User: How can a small protein grip a surface that mixes strand backbone, greasy helical side chains and charged groups that are costly to take out of water? The target is a RelE/StbE replicon stabilization toxin, possibly one domain of it, and the design is a 74-residue minibinder.

Target: MIWIIVTKDEFERQFRDLTRKDKPLAERLAKAILKLEDNPYLGKPLSYDLSGLWSLRVGKYRIIYEINENEKKVILRAVSHRKKSY

Starting design: QDPEYRLRAIRAPVRIDGVDYTATILISDSGLVLPLRLERNGENRTPPDYDAELRGDRLVVRDDRREFEIPLPQ

Folding the sequences together gives this model.
């Protein structure tokens, strides 16, 4: 059974900003996203209490997402440089 | 309330200059489009530099040598 991947506006804006001049990064991020379609538990849950958020590292970047097990859905919330995210 | 956009990977046959490939494309309901991979006989033949644009029901992909279209499924 595969998971449904959805994105939020913030994620898509960040993705476009990061990849506009970096096609290899776009491919690496996309491949990582497709791995989450198969297994969303590949990332790490955030240890500080951020309400079920997960993080998947992709080089010097990270994808922040939620897992909704009831709907079999992965919600991509953000993608940013590890040192520049909040 | 933020909308959610379904993100899908599409595999489609494509013929370029008489050669058959399988294209893998990532597309979202918001119109985000990324050609991920072009394969022939299981080998990665993806151009190192490419752009993609959605035109109607077709994805137009181009690099510095060629342009091709991939029809998107309904």
């Amino acid at each position: 059974m595969i998971w449904i991947i959805v994105t939020k506006d913030e994620f898509e804006r960040q993705f476009r900003d990061l990849t506009r001049k970096d096609k290899p990064l776009a491919e690496r991020l996309a491949k990582a996203i497709l791995k989450l379609e198969d297994n969303p538990y590949l990332g790490k849950p955030l240890s500080y209490d951020l309400s079920g958020l997960w993080s998947l590292r992709v080089g010097k970047y990270r994808i922040i997402y939620e897992i909704n097990e009831n709907e079999k859905k992965v919600i991509l919330r953000a993608v940013s440089h590890r040192k520049k995210s909040y | 309330q933020d909308p959610e956009y379904r993100l899908r990977a599409i595999r489609a046959p494509v013929r370029i200059d008489g050669v058959d490939y399988t294209a893998t494309i990532l597309i979202s309901d918001s119109g985000l489009v990324l050609p991920l991979r072009l394969e022939r006989n299981g080998e990665n033949r993806t151009p190192p530099d490419y752009d993609a644009e959605l035109r109607g029901d077709r994805l137009v992909v181009r690099d510095d040598r060629r342009e091709f279209e991939i029809p998107l499924p309904q």

Expert: In general, it has to cover nonpolar surface while giving buried polar groups new partners. Every statement here about binding comes from a predicted score for the interface, and the structures too are computed rather than measured.

User: What happens with Pro3Ile and Leu7Asn in the binder?

Expert: Pro3, in a loop, only grazes target Thr7, Lys8 and Asp9. Leu7, in the first strand, forms a backbone hydrogen bond with target Ile5 and rests against Ile5 and Thr7. Predicted binding is sharply reduced, and the mutant has no reliable pose. A polar amide may suit this greasy spot poorly, though losing the proline could also matter.

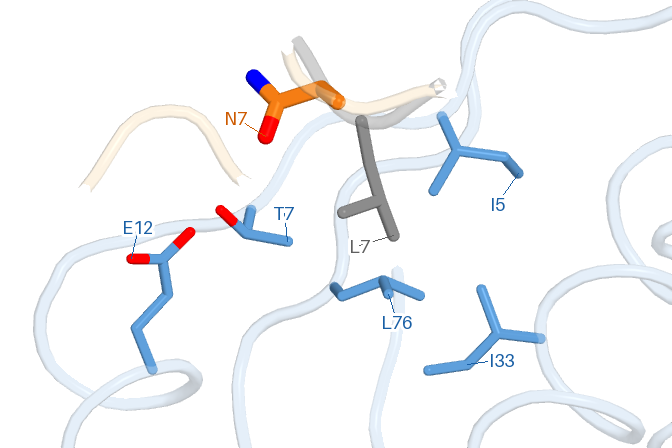
Binder Leu7Asn, laid onto the earlier pose near target Ile5, Thr7 and Ile33, with the old side chain gray, the new one orange and target residues blue. These views use one predicted model apiece and draw its polar contacts as dashes; the text counts only contacts that most of the models share.

User: And Leu7Tyr with Thr46Glu?

Expert: This replaces the same leucine, along with a loop threonine that has no lasting target contact. The modelled interaction gets weaker, and the binder's placement is again uncertain. Tyrosine may be too bulky here, but its effect is not isolated.

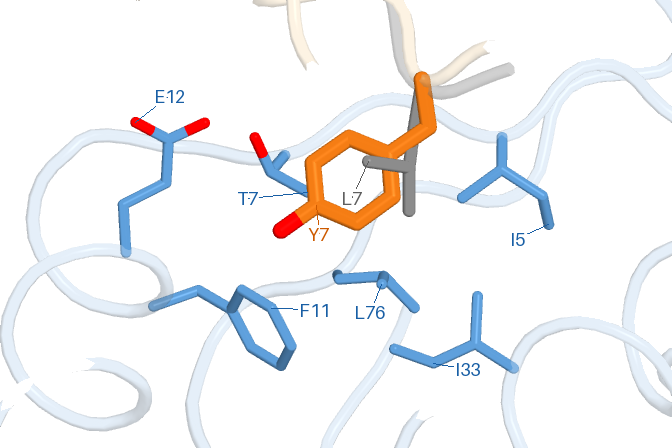
Binder Leu7Tyr among target Ile5, Thr7, Phe11 and Ile33.

User: What about Arg6Glu with Tyr50Ile?

Expert: Arg6, in the first strand, lies against target Ile4, while loop residue Tyr50 just brushes target Lys23. Predicted binding is essentially unchanged. Glu6 still meets Ile4, and position 50 gains a backbone hydrogen bond to Lys23. The Ile4 contact probably depends little on charge.

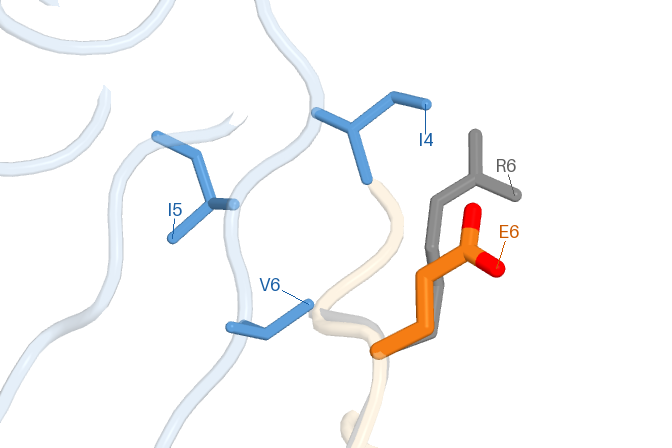
Binder Arg6Glu beside target Ile4, Ile5 and Val6.

User: What does Gly31Leu do?

Expert: Gly31 sits in a loop without a steady partner on the target. The mutant is about level by the score. Leucine finds no partner either, so its added surface apparently goes unused.

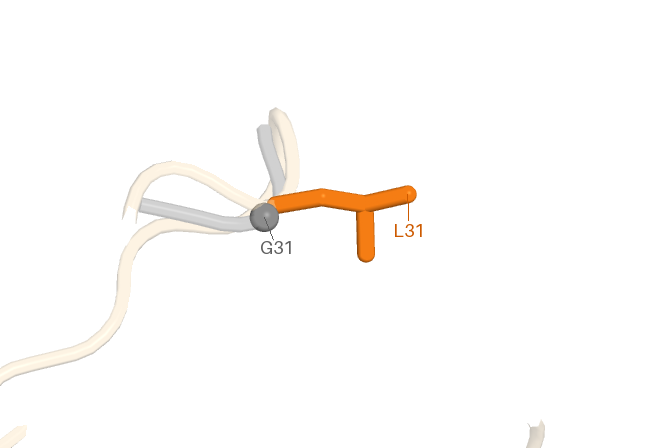
Binder Gly31Leu, with no target residue near enough to draw.

User: How about Leu7Val with Leu36Pro?

Expert: Leu7 touches target Ile5 and Thr7, whereas Leu36, in the third strand, makes no regular contact. The modelled interaction holds steady. Valine loses the Thr7 contact but keeps the backbone bond and packing with Ile5, and Pro36 stays unengaged. Set beside the asparagine and tyrosine mutants, this suggests that position 7 suits a modest aliphatic side chain.

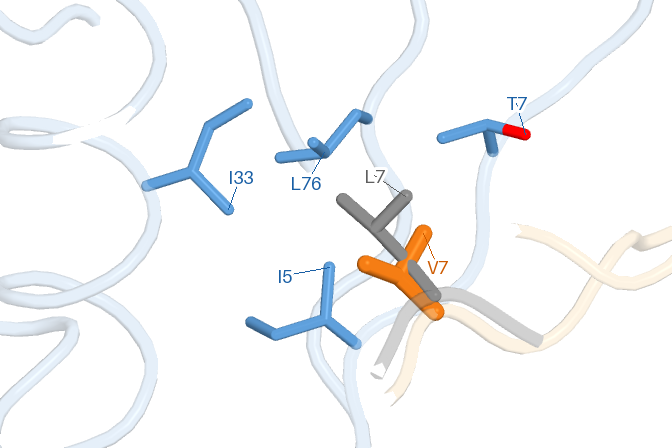
Binder Leu7Val near target Ile5, Thr7, Ile33 and Leu76.

User: And Arg45Pro?

Expert: Arg45 is a loop residue with no persistent target contact. Predicted binding stays about the same. Proline makes none either, which likely explains the indifference.

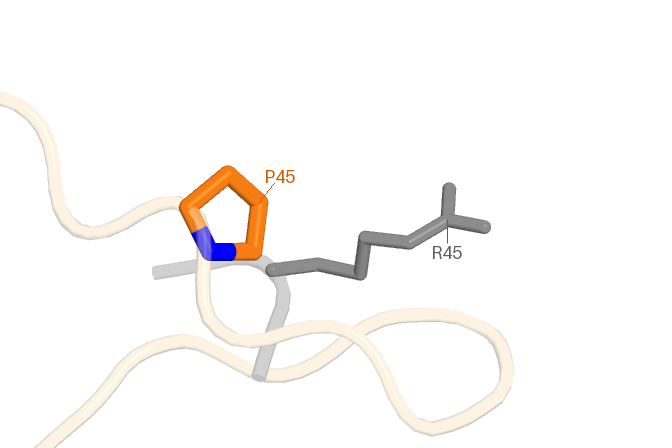
Binder Arg45Pro, with no target residue within drawing range.

User: What about Tyr50His alone?

Expert: The tyrosine has only its glancing contact with target Lys23. By the score, the mutant is roughly equivalent. His50 gains a backbone hydrogen bond to Lys23, as isoleucine does, so that bond seems to add little. The starting sequence remains the best design so far.

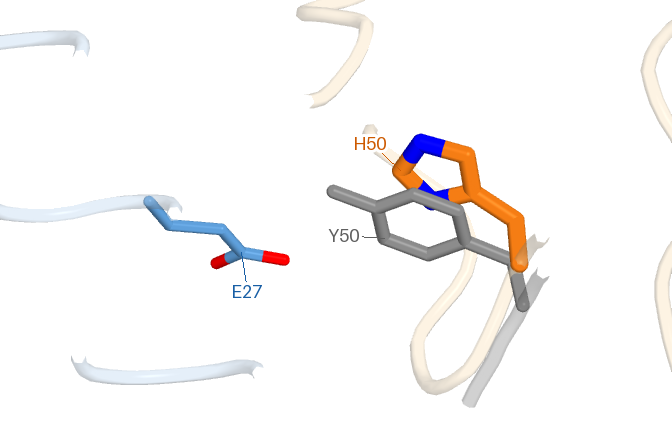
Binder Tyr50His near target Glu27.

User: What happens with Leu32Phe?

Expert: Leu32, in a loop, leans on Glu12 and Arg16 of a target helix. The modelled interaction gets stronger, making this the best design so far. Phenylalanine keeps both contacts and also reaches target Phe15. Its broad ring probably covers the hydrocarbon stems of the charged residues while meeting an aromatic neighbor.

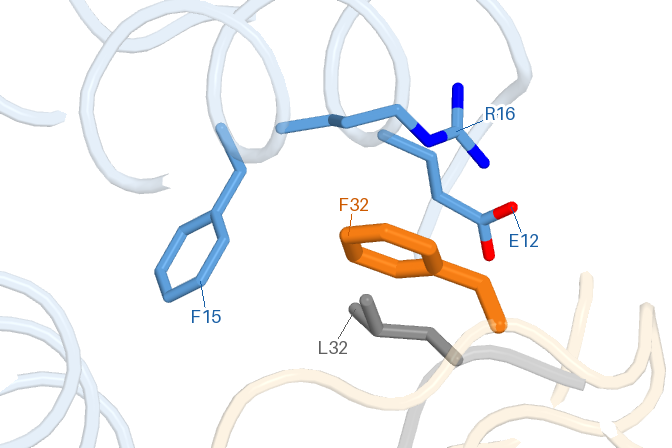
Binder Leu32Phe against target Glu12, Phe15 and Arg16.

User: With Phe32 carried forward, what does Tyr5Phe do?

Expert: Tyr5, in the first strand, pairs its backbone with target Thr7, touches Lys8 and Asp9, and hydrogen bonds to Asp9. There is no appreciable change in predicted binding, so tyrosine stays. Phenylalanine loses the Asp9 hydrogen bond and the Lys8 contact but retains the backbone pairing and Asp9 packing. The hydroxyl therefore looks dispensable.

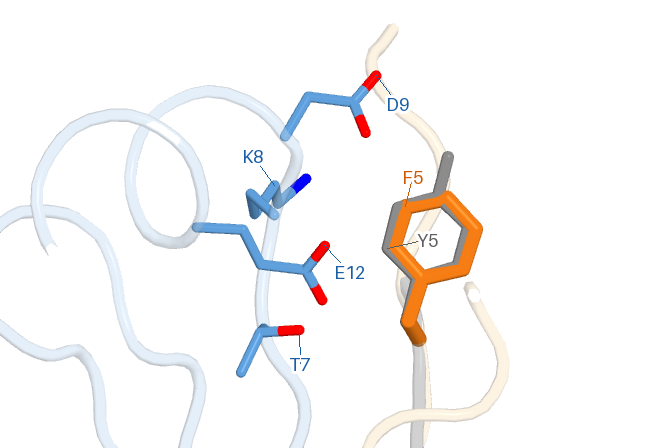
Binder Tyr5Phe beside target Thr7, Lys8 and Asp9.

User: And Leu34Phe with Pro35Asp?

Expert: Both lie in the third strand, where Leu34 touches target Phe15 and Pro35 meets target Ala26 and Ala30. Predicted binding is greatly improved, and both changes join the best design so far. Phe34 contacts target Thr7, Phe11, Glu12 and Phe15, while Asp35 lies against Glu27 and Ala30. Binder Tyr5 also gains packing against target Thr7. The larger ring plausibly fills space between the target's strand and helix, but the credit cannot be divided between the two changes.

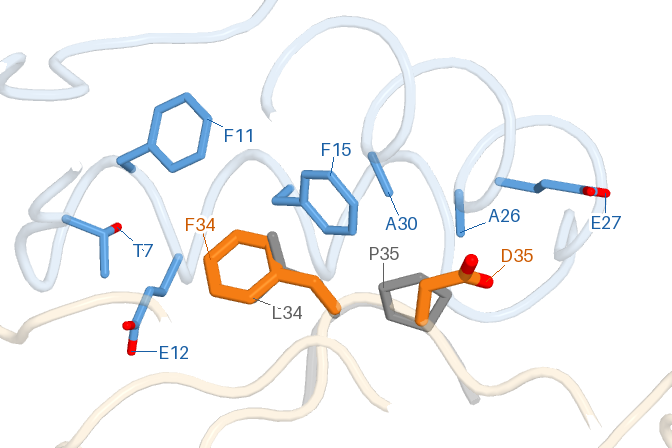
Binder Leu34Phe and Pro35Asp with target Thr7, Phe11, Glu12, Phe15, Glu27 and Ala30.

User: What about Glu4Ala?

Expert: Loop residue Glu4 rests on target Val6 and forms a salt bridge with target Lys73. The modelled interaction is about as strong as before, and the change is not kept. Alanine preserves the Val6 contact, but the bridge disappears, as does binder Tyr5's contact with target Lys8. The bridge may barely repay the cost of removing water from its charges.

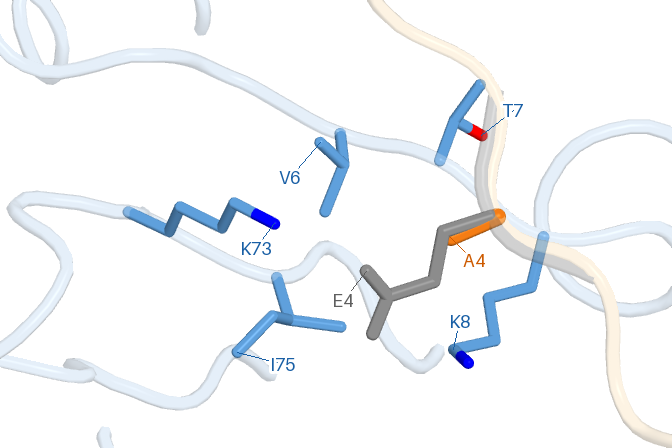
Binder Glu4Ala near target Val6, Lys8 and Lys73.

User: How do Arg37Gln and Tyr50Gln fare?

Expert: In the best design so far, third-strand Arg37 forms a salt bridge with target Glu27, and Tyr50 now sits against target Lys23. This mutant is inferior by the score. Gln37 touches Glu27 without pairing charges, Gln50 hardly reaches Lys23, and binder Tyr5 loses contact with target Lys8. The lost bridge is a plausible cause, since position 50 tolerates other residues in the starting design, though its closer packing may now count too.

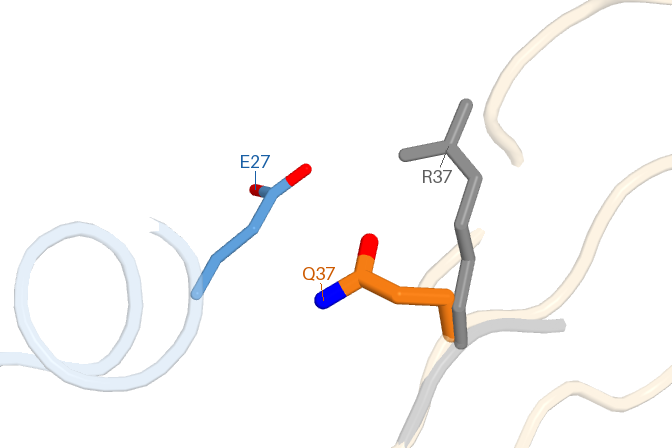
Binder Arg37Gln beside target Glu27.

User: And Ser30Asn with Tyr50Glu?

Expert: Loop residue Ser30 hydrogen bonds to target Glu12, and Tyr50 leans on target Lys23. Predicted binding is reduced. Asn30 keeps the hydrogen bond, while Lys23 gains salt bridges with binder Glu50 and Asp35 and a backbone hydrogen bond with binder Leu36. Asp35 loses its contact with target Glu27. These contacts do not readily explain the decline.

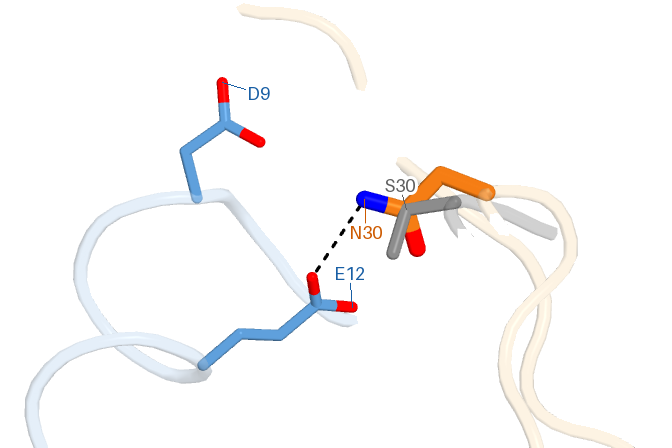
Binder Ser30Asn near target Asp9 and Glu12.

User: What does Pro71Arg do?

Expert: Pro71, in the sixth strand, has no sustained contact with the target. The score puts the mutant on a par with the best design so far, which stays as it is. Arginine also finds no partner, presumably because it lies outside the interface.

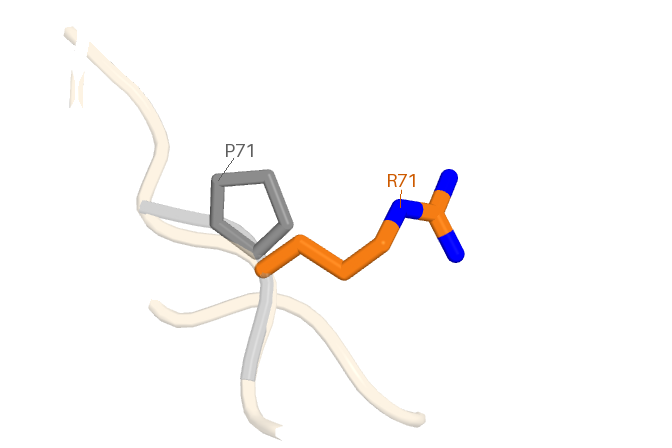
Binder Pro71Arg, with no target residue close enough to show.

User: What about Phe32Gly with Phe34Asp?

Expert: Between them, these rings cover target Thr7, Phe11, Glu12, Phe15 and Arg16. The modelled interaction gets far weaker, and no dependable bound arrangement emerges. Glycine removes a side chain, while aspartate would put negative charge by a nonpolar patch and Glu12. Either or both could be responsible.

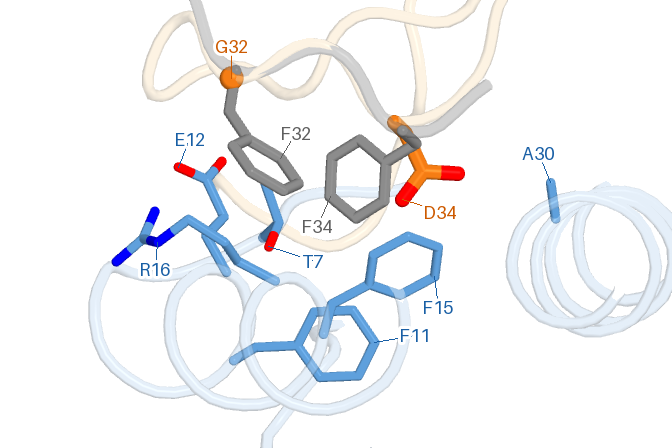
Binder Phe34Asp and Phe32Gly, laid onto the earlier pose near target Phe11, Glu12, Phe15 and Arg16.

User: And Phe32Ile?

Expert: Phe32 spans target Glu12, Phe15 and Arg16. With isoleucine, predicted binding is reduced. The Glu12 and Arg16 contacts survive, but the Phe15 contact goes, along with binder Tyr5's packing against target Thr7. Leucine also misses Phe15, so the ring's reach and shape seem to matter beyond greasiness alone.

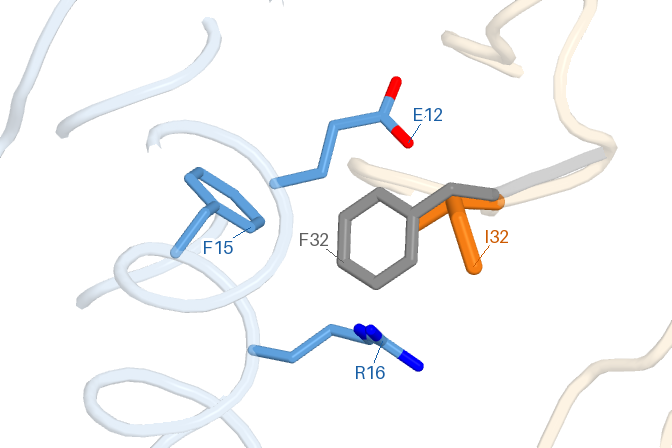
Binder Phe32Ile against target Glu12, Phe15 and Arg16.

User: Which design comes out best overall?

Expert: The one carrying Leu32Phe, Leu34Phe and Pro35Asp. It is far superior to the start by the score, and its interface is predicted with confidence.

Final design: QDPEYRLRAIRAPVRIDGVDYTATILISDSGFVFDLRLERNGENRTPPDYDAELRGDRLVVRDDRREFEIPLPQ

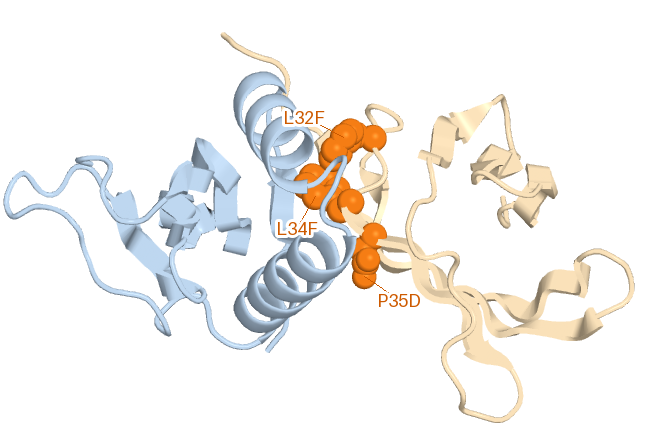
The whole final complex, with the target pale blue, the binder pale orange and side chains that differ from the start as orange spheres.

User: So what does this target want from a binder?

Expert: The predictions favor aromatic rings at binder positions 32 and 34, covering the target helix around Phe15. Single changes support Phe32, whereas Phe34 arrives only alongside Asp35. They also favor a strand whose backbone pairs with target Thr7 and Ile5 through binder positions 5 and 7, with tyrosine or phenylalanine at 5 and leucine or valine at 7.

Around this core, the best model keeps binder Leu26 against target Ala30 and Leu34, binder Ser28 and Ser30 bonded to target Glu12, binder Arg37 paired with target Glu27, and binder Tyr50 against target Lys23, though their separate contributions are unresolved.

The predictions argue against giving up the ring at 32. Less directly, through paired changes, they disfavor a polar or bulky residue at 7, an acid at 34 and loss of the positive charge at 37. They offer little reward for changes away from the interface or for extra polar contacts to target Lys23.